# Tuning a minibinder against an ester cyclase, swap by swap

The starting design is a helical minibinder of 65 residues, and the model cannot place it on its target with any confidence. That target is an ester cyclase from a Chloroflexota bacterium, possibly just one domain of it.

Target sequence: MAEDFEGINPRGFTRRGSEGLRDHIRLWIAAFHDSNIEVTNVFSTKDQTVVEFIGRGTHTGPLPGPSGDIPPTGRKAEVRFCEVYRFKNGKIASIHTYYDALDLMRQLGVNSF

Starting binder: MKSFEELLKDKEMPEGVKSVLTVLLEVIKAAKKVFKDEKTVKKIEKLADKLVEIVLEIYKLFKKQ

Here is the predicted structure of the unmutated complex.
């Protein structure tokens, strides 16, 4: 019954095409406008590129959460990401983003999981 | 056309926007190394141009704030 909740089981997001990419970018920049990214690993297969990176920033804008938008906390966060870009016919077909959402909420001081 | 690298040197560009550009640049570079078909490589290069346009649109939203 609880298999779908995000607080305990880290879930990635799937976004499609350029509109999905735009929404993905807007979400993270809006919540952490001062974000700094350190790329730690990049490799490709024939149709996929995997990028691992550390994102750091201050939580200064609304961030979507399991119970609605989390208002800015002013706290700093450091989160490891893995993103998988799938290409088809020279276009981005999907983006899978993986990170530990529970750890992020803990860093921001969010007590309602 | 401005490149990812030229946009990364823009000192008025917000760090969050530059961070996104950095990730996208690395993704495009890695993808170009793997695909051997010249038509696909050219499509990836056109994708890079479209990604720059998207980032510039988001940058305009931040400038209005």
């Amino acid at each position: 019954m609880a298999e779908d909740f995000e607080g305990i089981n880290p879930r990635g997001f799937t976004r499609r095409g350029s509109e999905g990419l735009r929404d993905h970018i807007r979400l993270w920049i809006a919540a952490f406008h001062d974000s700094n990214i350190e790329v730690t690993n990049v490799f490709s297969t024939k149709d996929q590129t995997v990028v691992e990176f550390i994102g750091r920033g201050t939580h200064t804008g609304p961030l979507p959460g399991p119970s609605g938008d989390i208002p800015p906390t002013g706290r700093k966060a450091e989160v490891r990401f893995c993103e998988v870009y799938r290409f088809k016919n020279g276009k981005i077909a999907s983006i899978h983003t993986y990170y530990d959402a529970l750890d992020l909420m803990r860093q921001l001081g969010v007590n309602s999981f | 056309m401005k490149s990812f690298e030229e946009l990364l040197k823009d000192k008025e560009m917000p760090e969050g926007v530059k961070s996104v550009l950095t990730v996208l640049l690395e993704v495009i570079k890695a993808a170009k190394k793997v695909f051997k078909d010249e038509k696909t490589v050219k499509k990836i290069e056109k994708l890079a141009d479209k990604l720059v346009e998207i980032v510039l649109e988001i940058y305009k939203l931040f400038k209005k704030q």

Every structure and outcome here comes from prediction, with no affinity measured. A script picks the swaps, and each candidate is built from and compared with the best so far, the working design.

## E57D and I58V

Both swaps shorten side chains on the binder's third helix, where neither E57 nor I58 has a known partner. Is the prediction a gain, a loss or no change?

Essentially no change. Trimming a carbon from each preserves their chemistry, and the binder's placement stays uncertain. The starting design remains the working design.

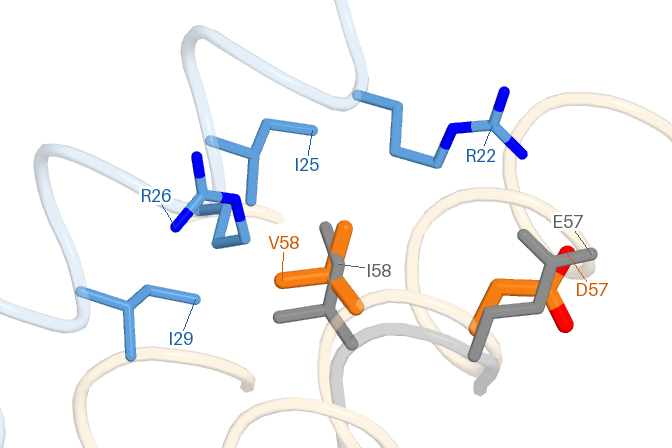
Binder swaps E57D and I58V near target R22, I25, R26 and I29, with old side chains gray, new ones orange and target residues blue. Throughout, dashed lines are the polar contacts of just the one model drawn; only those that persist from model to model count as bonds in the text.

## S19N and L47N

Asparagine replaces a small serine on the binder's second helix and a greasy leucine on its third, neither with reliable contacts. Would this strengthen the predicted grip?

No, it weakens it, and the pair is dropped. With the pose still unsettled, contacts cannot explain why.

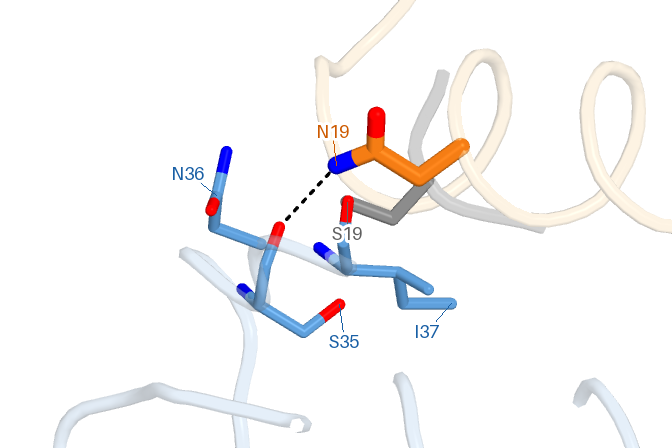
Binder swap S19N beside target S35, N36 and I37.

## K50R and I54R

Binder K50 and I54, also without established partners, both become arginine. True or false: predicted binding changes very little.

False; it deteriorates. Trading hydrophobic isoleucine for a charge is the bigger chemical change, but there is no trustworthy pose to show which swap matters. Neither is kept.

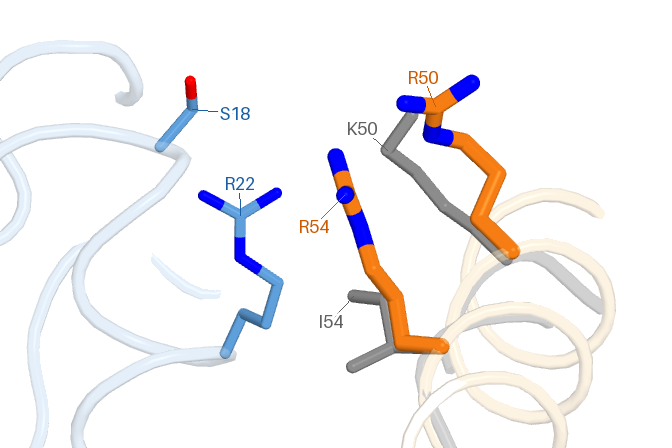
Binder swaps K50R and I54R near target S18 and R22.

## L47Y

Binder L47, with no dependable contacts, becomes tyrosine. Should we expect a gain, a loss or no change?

A large predicted gain, and the binder now takes a definite pose. Y47 rests against target K91 and I92 and hydrogen bonds to the backbone of I92. Tyrosine probably suits this strand because its ring covers nonpolar atoms while its hydroxyl can reach an exposed backbone group. This becomes the working design.

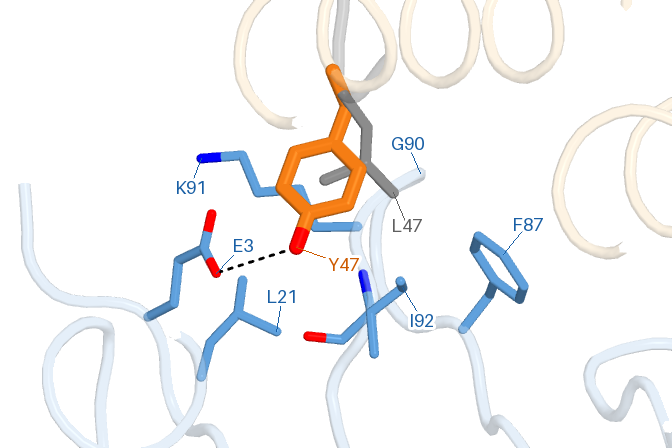
Binder swap L47Y among target E3, L21, F87, G90, K91 and I92.

## F35Y

F35, in a binder loop, lies against target D47 and F87. Would adding a hydroxyl tighten the modelled grip?

No, predicted binding stays roughly where it was. Y35 only grazes target K46, D47 and F87, and the hydroxyl seems to find nothing useful to do. F35 stays.

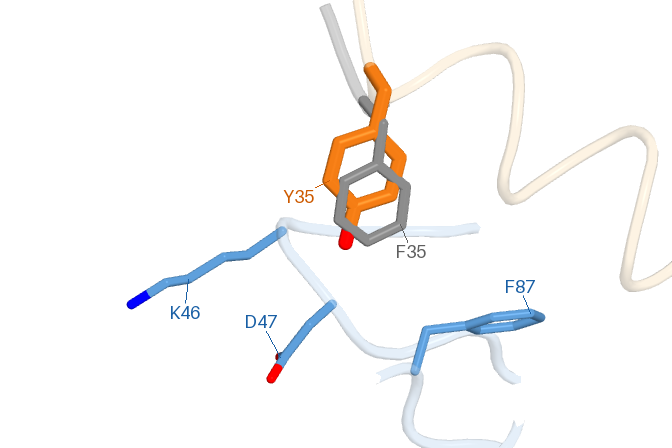
Binder swap F35Y beside target K46, D47 and F87.

## S19N and F62A

Binder S19 hydrogen bonds to the side chain and backbone of target S35, and nestles against S35 and I37. Binder F62 covers R26, I29 and A30 on a target helix. True or false: these swaps barely alter predicted binding.

False; it falls sharply, and the pose becomes unreliable. Asparagine may be too big for serine's close fit, and alanine cannot cover what a ring does. Either could be responsible, and both are discarded.

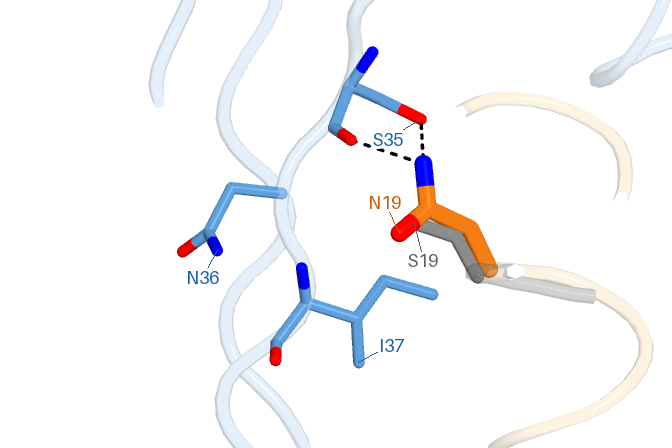
Binder swap S19N next to target S35, N36 and I37.

## L61E

Binder L61, near the end of the third helix, has no lasting contact with the target. Does glutamate bring a predicted gain, a loss or no change?

A gain. E61 forms a salt bridge with target R26, so an idle hydrophobic residue gives way to a complementary charge, the likely source of the benefit. Elsewhere, binder F35 picks up target K46 while binder V55 leaves target I25. L61E joins the working design.

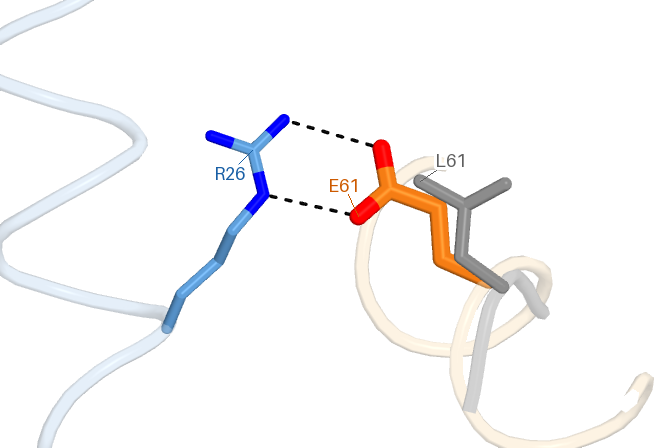
Binder swap L61E with target R26.

## A31I and T40I

Binder A31 touches target F87, while binder T40 has no regular partner. Would isoleucine at both strengthen the predicted hold?

Yes, it does. I31 reaches target K46 as well as F87, whereas I40 still makes no consistent contact. Fuller packing at 31 is a plausible reason, though neither swap is tested alone.

The gain comes despite losses: binder A30's backbone hydrogen bond to target S44 goes, as do binder I44's contact with target G90 and binder F62's with target R26. Both swaps are carried forward.

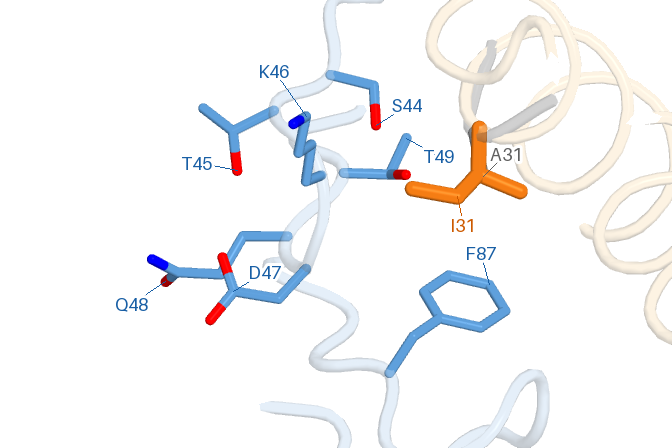
Binder swap A31I beside target S44 through T49 and F87.

## V17H and V23N

Binder V17 just brushes target I29, while binder V23 sits against I37, F53 and Y85 on the target's strands. True or false: the prediction hardly moves with these swaps.

False; predicted binding drops steeply and no dependable pose remains. V23N looks the likelier cause, since it puts an amide against a hydrophobic patch, but this pair cannot separate the two. Both are dropped.

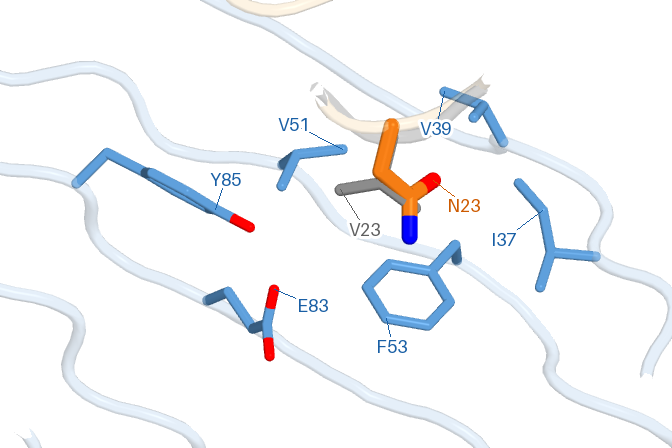
Binder swap V23N, overlaid on the earlier design's pose, among target I37, V39, V51, F53, E83 and Y85.

## K43D and I58L

Binder K43 leans on target N89 and hydrogen bonds to its backbone. Binder I58 lies along target R22, I25 and R26. Gain, loss or no change in predicted binding?

A large loss. D43 no longer holds the target, while L58 keeps the same neighbors and binder E26 gains contact with target V39. Short, acidic aspartate cannot donate lysine's hydrogen bond, which may explain the drop, although leucine's different shape could contribute. The working design stands.

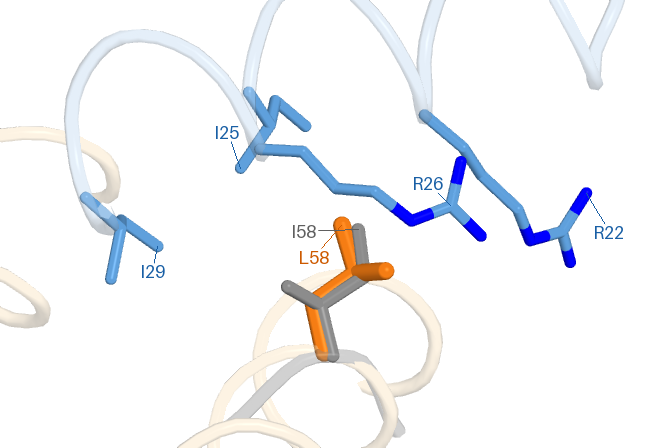
Binder swap I58L against target R22, I25, R26 and I29.

## V23N and Y47R

Binder V23 meets target I37, F53 and Y85, and binder Y47 holds target K91 and I92. Would asparagine and arginine improve the computed grip?

No, they weaken it greatly, leaving the binder's position uncertain. Two well-packed residues change at once, so the blame cannot be divided. Neither swap is kept.

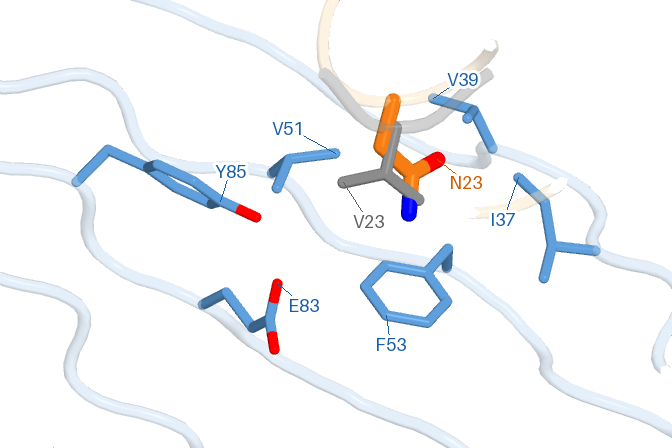
Binder swap V23N, superimposed on the earlier design's pose, near target I37, V39, V51, F53, E83 and Y85.

## Y47F and F62E

Binder Y47 is hydrogen bonded to the backbone of target I92, and binder F62 rests on target I29 and A30. True or false: these swaps leave predicted binding about the same.

False; it is far worse, with no convincing pose. Phenylalanine keeps the ring at 47 but lacks the hydroxyl, while glutamate brings charge to a nonpolar spot. Either might account for the loss, and the pair is set aside.

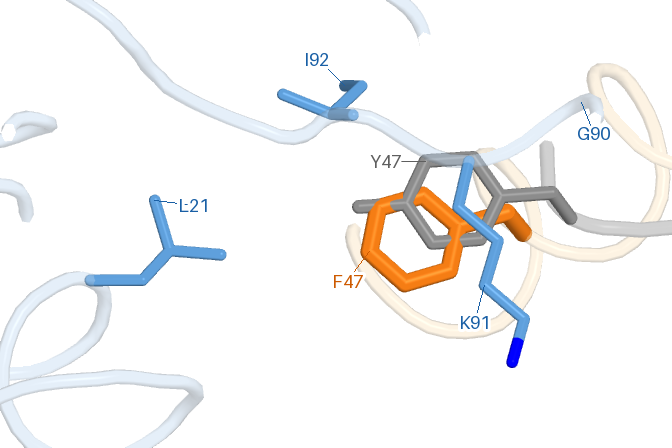
Binder swap Y47F near target L21, G90, K91 and I92.

## L24H

Binder L24 sits against the ring of target Y85. Is histidine predicted to give a gain, a loss or no change?

A large loss, and the model can no longer place the binder reliably. Histidine is flatter and more polar than leucine, and probably fits this hydrophobic contact poorly. L24 stays.

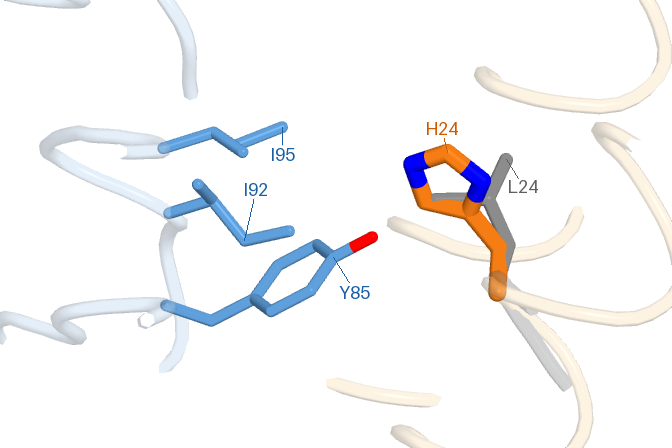
Binder swap L24H near target Y85, I92 and I95.

## Y47R

Here the only change is to binder Y47, the partner of target K91 and I92. Would arginine strengthen the predicted grip?

No, it weakens it severely and the pose dissolves, so tyrosine stays. Arginine can donate hydrogen bonds, but it is flexible and would put positive charge beside target K91. The site seems to prefer a neutral ring with a polar tip, which leucine, asparagine and phenylalanine also fail to supply.

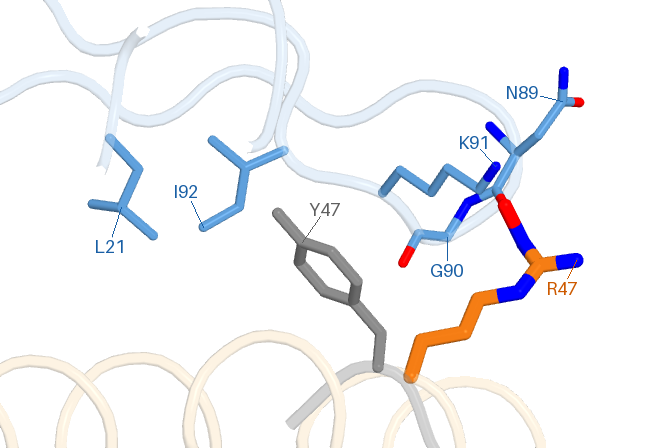
Binder swap Y47R beside target L21, N89, G90, K91 and I92.

## V23N

Now binder V23, packed against target I37, F53 and Y85, is changed alone. True or false: predicted binding shifts very little.

False; it deteriorates badly, and the pose is lost. This swap is thus damaging even without its earlier companions. Asparagine is close to valine in size, so the likely problem is burying an amide without good hydrogen bond partners. V23 stays.

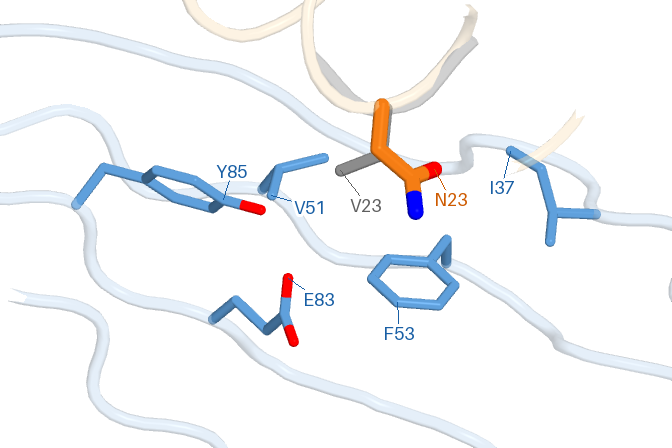
Binder swap V23N, placed on the earlier design's pose, with target I37, V51, F53, E83 and Y85.

## E26K and Y47R

Binder E26 only skims target V39 and V42, while binder Y47 grips target K91 and I92. What is the prediction: gain, loss or no change?

A large loss, again without a reliable pose. Y47R does this by itself, so we learn only that reversing the charge at 26 does not rescue it. Both are dropped.

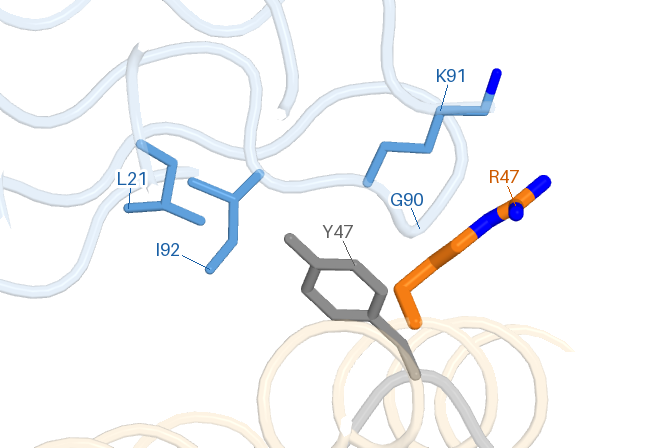
Binder swap Y47R near target L21, G90, K91 and I92.

## The final design

The best design carries A31I, T40I, L47Y and L61E. It has a confidently modelled interface and is predicted to bind far better than the start.

Final binder: MKSFEELLKDKEMPEGVKSVLTVLLEVIKAIKKVFKDEKIVKKIEKYADKLVEIVLEIYKEFKKQ

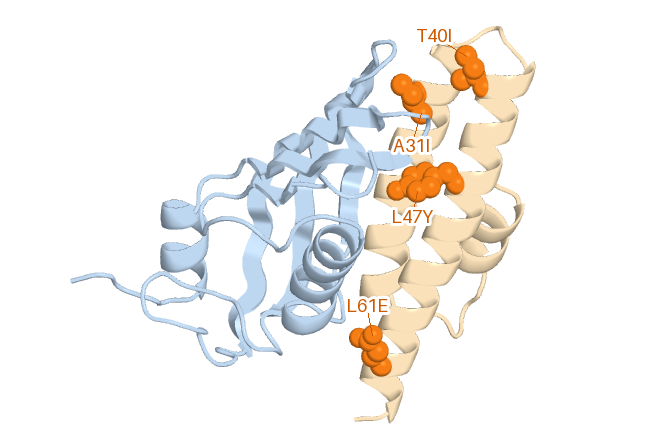
The final complex, with the target pale blue, the binder pale orange and the side chains that differ from the start as orange spheres.

## What this target wants

The predictions favor hydrophobic side chains on the binder's second helix, facing the target's strands. Binder V23 and L24 have the clearest support, meeting the patch formed by target I37, F53 and Y85. Binder V27, I28 and I31 extend that surface to target F87.

On the third helix, they favor tyrosine at 47, which combines packing with a backbone hydrogen bond at target I92. Along the target's helix, acidic binder E57 and E61 pair with target R22 and R26, while binder I54, I58 and F62 supply nonpolar cover. Only the acid at 61 is tested alone.

Binder S19 and K43 hydrogen bond to the target's backbone at S35 and N89. These and F62 look worth keeping, though the evidence comes from paired swaps. Above all, the predictions argue against polar replacements such as asparagine at binder position 23 or histidine at 24, and against arginine at 47.